Researcher: The target is dihydroneopterin aldolase, an enzyme of folate biosynthesis. The site is a largely helical surface with adjoining loops, and the binder is a nanobody.

Target sequence: MDKLILKGIRFHGHHGVPEAERQVGGHYEVDATLRCALANSGNTDALADTVNYAEVVARIVEIGTQQSFQLIEALAENIASVILEQFAVDEVHLTVKKLNPPIEQPIDYFAVEIFRNA

Starting nanobody: AVQLQASGGGFVQPGGSLRLSCAASGFDVSMLNIGWFRQAPGKEREFVSAITSFDGATYYADSVKGRFTISRDNSKNTVYLQMNSLRAEDTATYYCARVRMRKGRPPPSPDAAGVWGQGTQVTVSS

This is the structural model for those sequences.
Amino acid sequence: MDKLILKGIRFHGHHGVPEAERQVGGHYEVDATLRCALANSGNTDALADTVNYAEVVARIVEIGTQQSFQLIEALAENIASVILEQFAVDEVHLTVKKLNPPIEQPIDYFAVEIFRNA
Amino acid sequence: AVQLQASGGGFVQPGGSLRLSCAASGFDVSMLNIGWFRQAPGKEREFVSAITSFDGATYYADSVKGRFTISRDNSKNTVYLQMNSLRAEDTATYYCARVRMRKGRPPPSPDAAGVWGQGTQVTVSS
Repeated sequence: MDKLILKGIRFHGHHGVPEAERQVGGHYEVDATLRCALANSGNTDALADTVNYAEVVARIVEIGTQQSFQLIEALAENIASVILEQFAVDEVHLTVKKLNPPIEQPIDYFAVEIFRNA
Repeated sequence: AVQLQASGGGFVQPGGSLRLSCAASGFDVSMLNIGWFRQAPGKEREFVSAITSFDGATYYADSVKGRFTISRDNSKNTVYLQMNSLRAEDTATYYCARVRMRKGRPPPSPDAAGVWGQGTQVTVSS
């Protein structure tokens, strides 16, 4: 099955259990791999026949910036649901990272990885 | 988690009107495909109307075209179903749900909805 690969989608988002963290916000990075058929659009050379990756990126950033969740797995779940509902995508693999999370011990990121299908 | 609350049902005489509301919480309704479905006693749940997030396109079952209008009010995070010229056969429990709809695809069947919330009863009788 063919895939579209979107790596390094970054945005400033307002997610986290503490209210102060949600008010200040933080930096997030999303990787998305979308399983979808590419043969038709590869033959027609027509945008209408493919999954428009720019629209997918815009939707991910809209969710990540305009919604607020306590848990990043809730953010990930909602991104996956919107992709599967609104695009011709059969499966989605997401990694959602909270960069430089505000915990006592320094780590580069905290992440969740999910796989969902239609 | 996205929650959808259907409301606005009631008793109405034939030829009357009602407006149903589908209030969303936990997510902006502008980013959702929302559909209305209905179920009369002893019958299968059937598609009524839908509105898409990507272009705001509206879809209607043939039985309600010209009588029902679906709309979205982003400031209230709510989708409405305006039902005019109501008939006895419109009597049912009405449900709103997120629906799987893709650009350029036919309107959804009942199988395209994921999770059903509580419905609102519409009764049309003289």

Modeller: All structures and binding effects here come from computation, not measurement. Numbering is sequential along each chain, not by an antibody scheme.

Researcher: The first candidate is Ser53Gly, in the binder's CDR2. The serine hydrogen-bonds to target Gln86. What happens?

Modeller: Predicted affinity rises sharply, making this the reference, the best design so far and the basis for comparison. Gly53 only grazes Gln86, but binder Phe54 now rests against target Glu62 and Gln86. Removing the side chain probably lets the neighboring ring settle in.

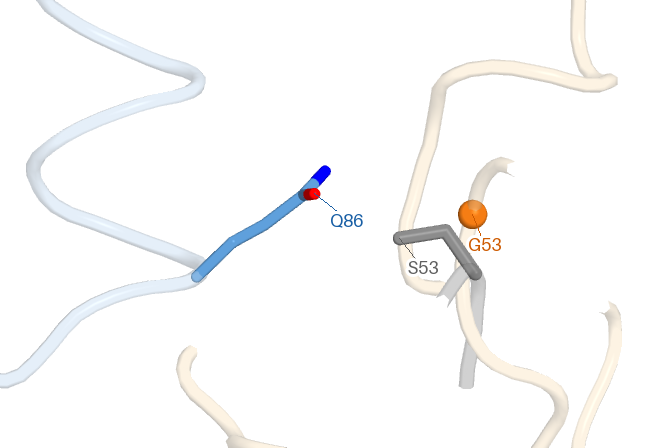
Ser53Gly beside target Gln86, with the old side chain gray, the new residue orange and the target blue. Only one of the repeated predictions is pictured each time, with dashes for its possible hydrogen bonds; a bond that most other predictions lack is treated as absent in the text.

Researcher: What about Asp28Ser in CDR1 with Arg102Met in CDR3? Asp28 touches target Gln67, hydrogen-bonding through backbone and side chain, while Arg102 lies against target Phe87 and Ala88.

Modeller: The pair is favored by the calculation and becomes the reference. Ser28 keeps only the backbone bond, Met102 keeps both neighbors, and binder Asn33 gains a hydrogen bond to the target's Glu85 backbone. Methionine may suit that nonpolar patch better, though neither substitution is isolated.

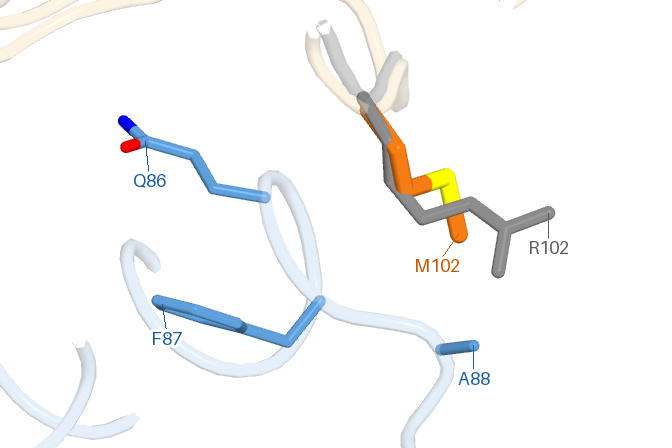
Arg102Met beside target Gln86, Phe87 and Ala88.

Researcher: And Ser28Tyr with Met102Phe, replacing that serine at target Gln67 and that methionine on Phe87 and Ala88?

Modeller: A predicted gain, so both enter the reference. Tyr28 trades the backbone bond for packing against target Gln66 and Gln67, and Phe102 spreads across Glu85, Gln86, Phe87 and Ala88. The broad rings plausibly cover more surface, but their shares cannot be separated.

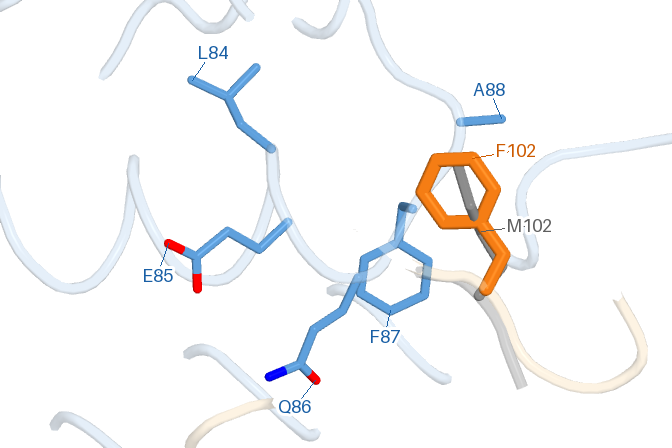
Met102Phe along target Leu84 through Ala88.

Researcher: Next is Arg100Thr with Phe102His. Phe102 covers the stretch just described. Arg100, also in CDR3, hydrogen-bonds to the target backbone at Leu84 and Val89 and touches Leu84, Glu85 and Ala118.

Modeller: This is inferior by the score, and the reference stands. Thr100 touches only Glu85, while His102 and binder Arg98 both stop packing against that glutamate. Threonine looks too short for the backbone bonds, and the more polar histidine may contribute.

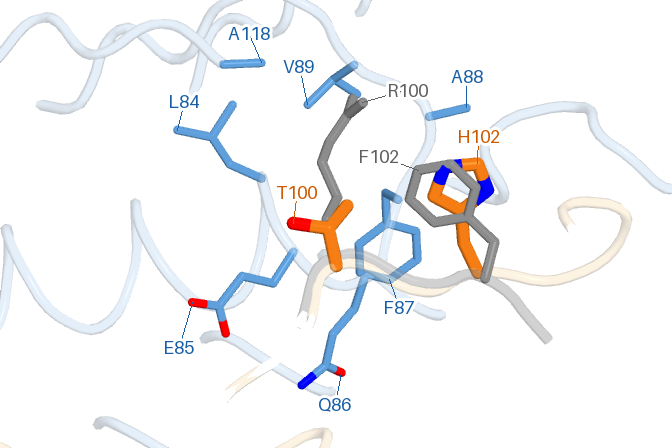
Arg100Thr and Phe102His with target Leu84 through Val89 and Ala118.

Researcher: What does Arg100Phe do alone, in place of the arginine bonded to target Leu84 and Val89?

Modeller: Predicted affinity falls steeply. No reliable pose emerges, so the new contacts are unknown. A phenyl ring cannot donate hydrogen bonds to backbone carbonyls, which suggests that bulk alone is insufficient here.

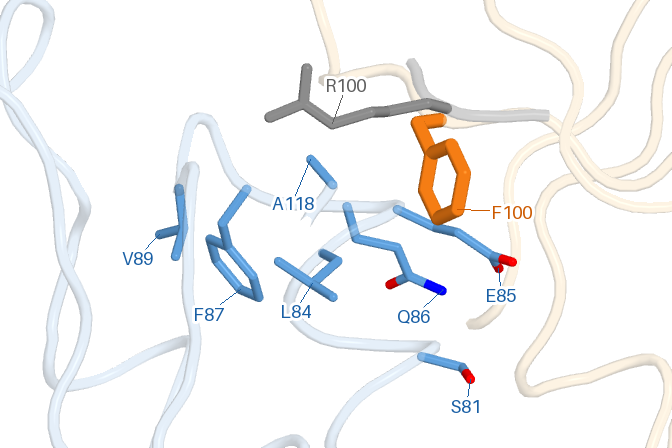
Arg100Phe overlaid on the reference pose, near target Leu84, Glu85 and Val89.

Researcher: Consider Tyr28Asn with Phe54Ile. Tyr28 contacts target Gln66 and Gln67, and Phe54 contacts Arg59, Glu62 and Gln86.

Modeller: The calculation strongly disfavors it. Asn28 hydrogen-bonds to Gln67 through backbone and side chain, Ile54 exchanges Glu62 for Phe87, and binder Arg100 gains a salt bridge to target Asp90. Those polar contacts apparently do not make up for losing the rings, although either substitution could dominate.

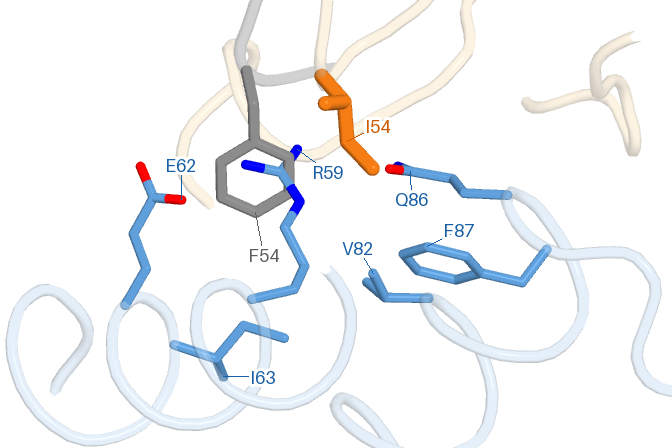
Phe54Ile among target Arg59, Glu62, Gln86 and Phe87.

Researcher: How about Phe54Leu with Arg100Lys? That changes the same CDR2 ring and the arginine reaching target Leu84 and Val89.

Modeller: The predicted loss is large. Leu54 retains only Arg59, and Lys100 only Glu85. Lysine preserves the charge but lacks arginine's branched hydrogen-bonding head, while leucine is nonpolar without being flat. Shape probably matters at one or both positions.

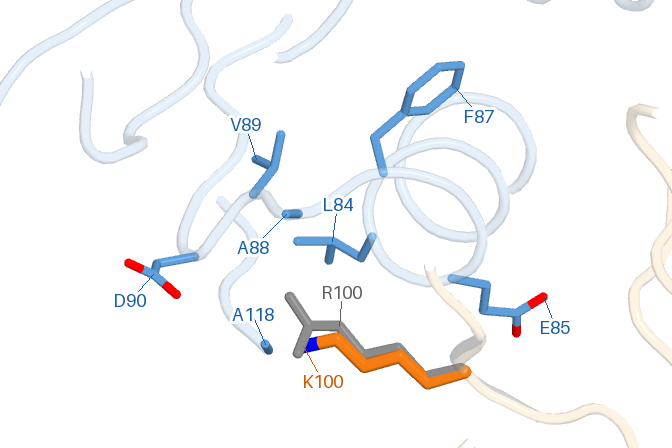
Arg100Lys near target Leu84, Glu85, Val89 and Asp90.

Researcher: In CDR1, Phe27 sits among target Ile63, Gln67, Phe69, Asn78 and Val82. What follows from Phe27Asn?

Modeller: It is far inferior by the score, and the nanobody cannot be placed with confidence. A small amide would likely leave this partly hydrophobic pocket poorly filled.

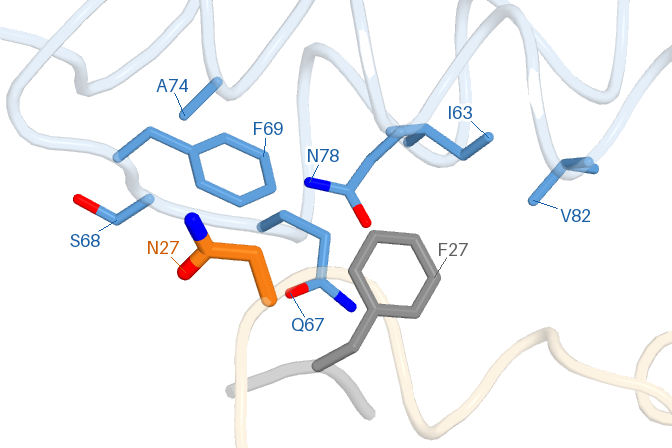
Phe27Asn overlaid on the reference pose, amid target Ile63, Phe69 and Val82.

Researcher: In CDR3, Arg98 lies against target Glu85 and forms a salt bridge with it. What about Arg98Ala?

Modeller: Predicted affinity drops sharply, with no dependable pose. Alanine has neither the reach nor the charge to pair with glutamate, so losing that pairing is the likely cause.

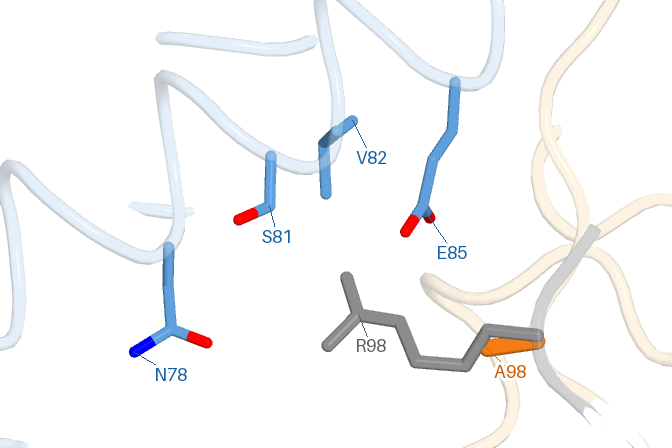
Arg98Ala overlaid on the reference pose, near target Ser81, Val82 and Glu85.

Researcher: Binder Gly53 just brushes target Gln86. How does Gly53Lys fare?

Modeller: It is heavily disfavored by the calculation, and its placement is uncertain. Since glycine outranks both serine and lysine, the loop may need minimal bulk here, or a backbone shape that glycine adopts easily.

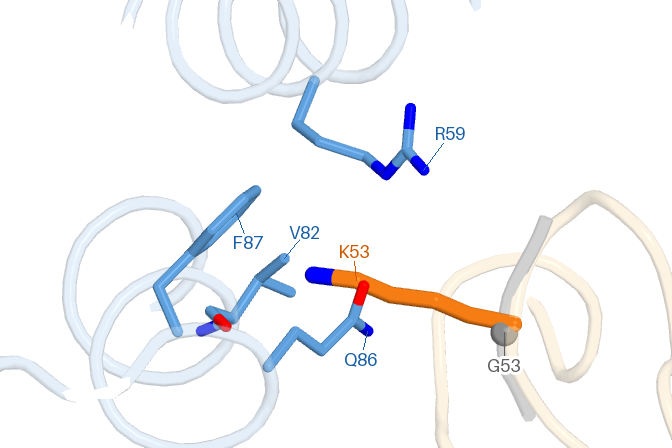
Gly53Lys overlaid on the reference pose, near target Arg59, Gln86 and Phe87.

Researcher: And Phe102Thr, where the ring spans target Glu85 through Ala88?

Modeller: That gives a predicted loss. Thr102 holds Gln86 and Phe87 but misses Glu85 and Ala88. This single substitution supports the idea that broad coverage of the patch helps.

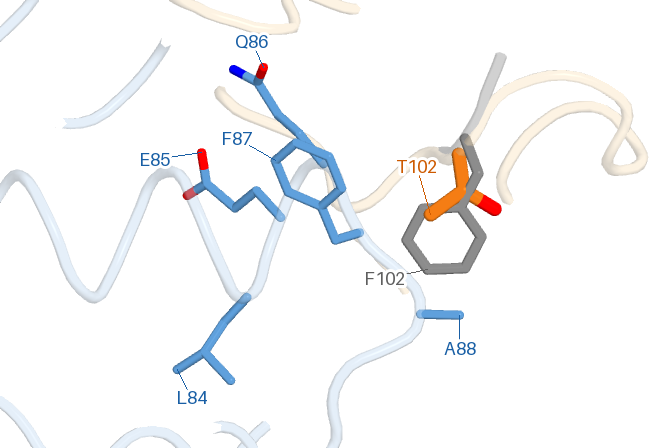
Phe102Thr along target Leu84 through Ala88.

Researcher: Met101 in CDR3 makes a backbone-to-backbone hydrogen bond with target Glu85. What about Met101Gly?

Modeller: Predicted affinity falls a long way, and no trustworthy pose results. The contact does not explain this, since glycine has the same backbone groups. Perhaps its flexibility unsettles the loop.

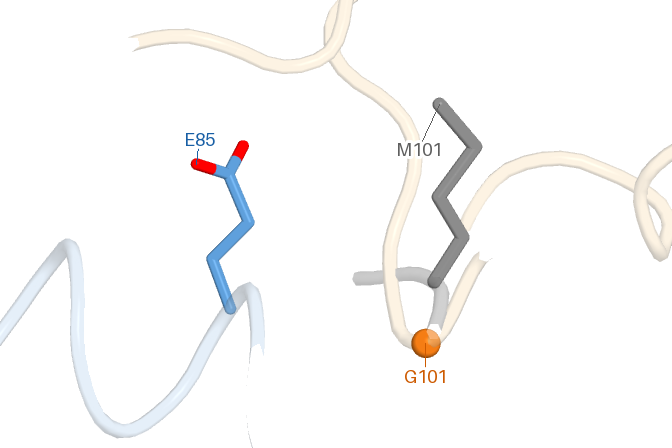
Met101Gly beside target Glu85.

Researcher: Take Phe27Gly with Asn33Arg, both in CDR1. Phe27 occupies the pocket around target Ile63 and Phe69, while Asn33 bonds to the Glu85 backbone and touches Gln86.

Modeller: By the score it is greatly inferior, and the binding geometry is unresolved. Glycine could empty the pocket and arginine could crowd a close polar contact, but the effects are confounded.

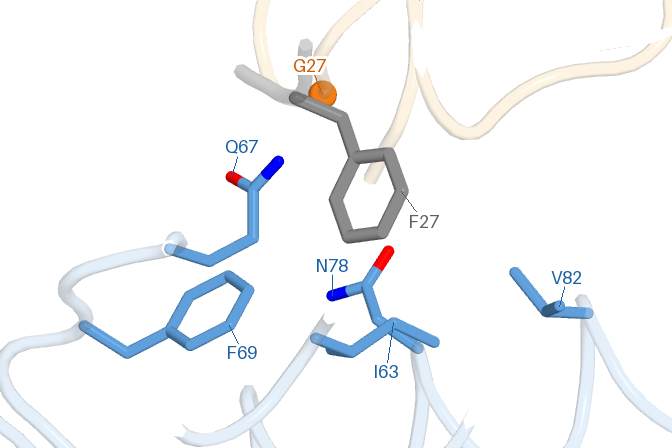
Phe27Gly overlaid on the reference pose, amid target Ile63, Phe69 and Val82.

Researcher: What of Met101Arg with Phe102Trp? The old residues provide the backbone bond to target Glu85 and the packing from there to Ala88.

Modeller: Together they bring a large predicted loss, without a credible pose. Tryptophan may be oversized, or the added charge may disturb an already arginine-rich CDR3.

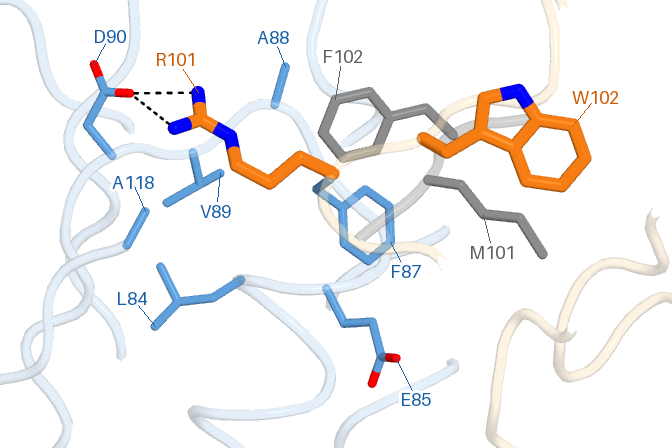
Met101Arg and Phe102Trp near target Glu85, Phe87 and Ala88.

Researcher: Another CDR1 pair is Tyr28Phe with Leu32Asp. Tyr28 leans on target Gln66 and Gln67, and Leu32 has only marginal contact with Gln86.

Modeller: The calculation disfavors this strongly and gives no clear placement. A charge replacing leucine might disrupt the loop or repel target Glu85, though the missing tyrosine hydroxyl could also matter.

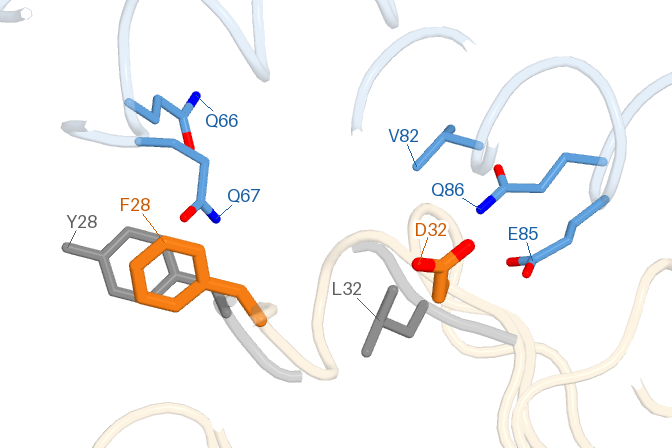
Tyr28Phe and Leu32Asp overlaid on the reference pose, near target Gln66, Gln67, Glu85 and Gln86.

Researcher: And Met31Gln with Arg98Thr? Met31 in CDR1 touches target Ile63, Gln66 and Gln67, and its backbone bonds to Gln86. Arg98 pairs with Glu85.

Modeller: Predicted affinity is much lower, and the pose is unreliable. Losing the salt bridge could suffice, judging from Arg98Ala, so this says little about position 31.

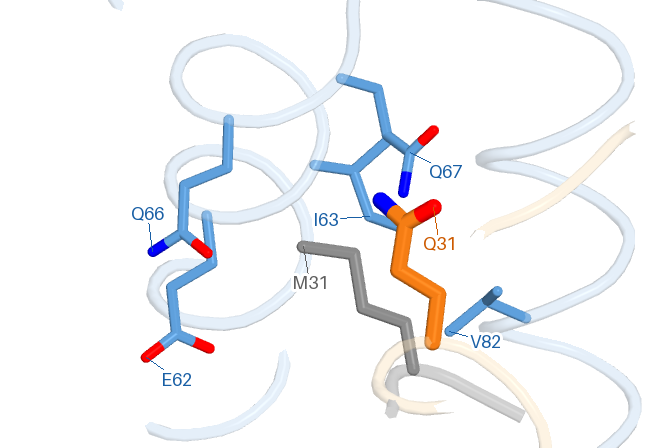
Met31Gln overlaid on the reference pose, near target Ile63, Gln66 and Gln67.

Researcher: How does Phe27Leu with Asn33Arg compare? These replace the ring beside target Phe69 and the amide bonded to the Glu85 backbone.

Modeller: It is far inferior by the score, with no well-defined pose. Leucine may fill the pocket less fully, but Asn33Arg appears in two large predicted losses and could account for this one itself.

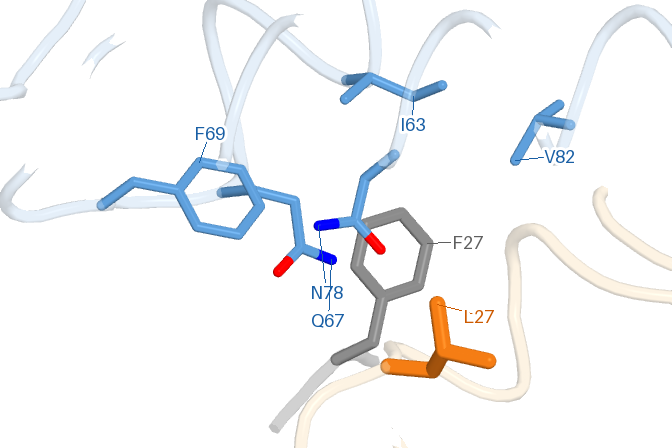
Phe27Leu overlaid on the reference pose, amid target Ile63, Phe69 and Val82.

Researcher: Which design ranks highest overall?

Modeller: The third candidate, which differs from the start by Asp28Tyr, Ser53Gly and Arg102Phe. It is far superior to the start by the score, and its predicted interface is moderately confident.

Its sequence: AVQLQASGGGFVQPGGSLRLSCAASGFYVSMLNIGWFRQAPGKEREFVSAITGFDGATYYADSVKGRFTISRDNSKNTVYLQMNSLRAEDTATYYCARVRMFKGRPPPSPDAAGVWGQGTQVTVSS

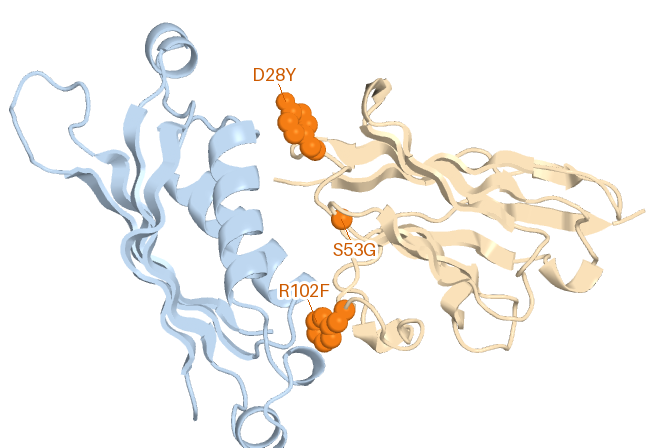
The final complex, with the target pale blue, the binder pale orange and side chains that differ from the start as orange spheres.

Researcher: What does this target want from a binder?

Modeller: The predictions favor aromatic packing around a polar center at target Glu85. On the binder, Arg98 supplies the opposite charge, Arg100 reaches the target backbone at Leu84 and Val89, and Asn33 and the Met101 backbone bond to the Glu85 backbone.

Around that center, they favor binder Phe27 in the partly hydrophobic pocket, Phe102 across target Phe87 and Ala88, and glycine at 53 beside the Phe54 ring. Binder Tyr28 and Met31 cover target Gln66 and Gln67, although the evidence for these two, Asn33 and Phe54 comes from paired substitutions.

They disfavor bulk at 53, glycine at 101, small polar residues at 27 or 102, and every tested replacement of Arg98 or Arg100. Extra hydrogen bonds do not guarantee a predicted gain when they come at the expense of packing.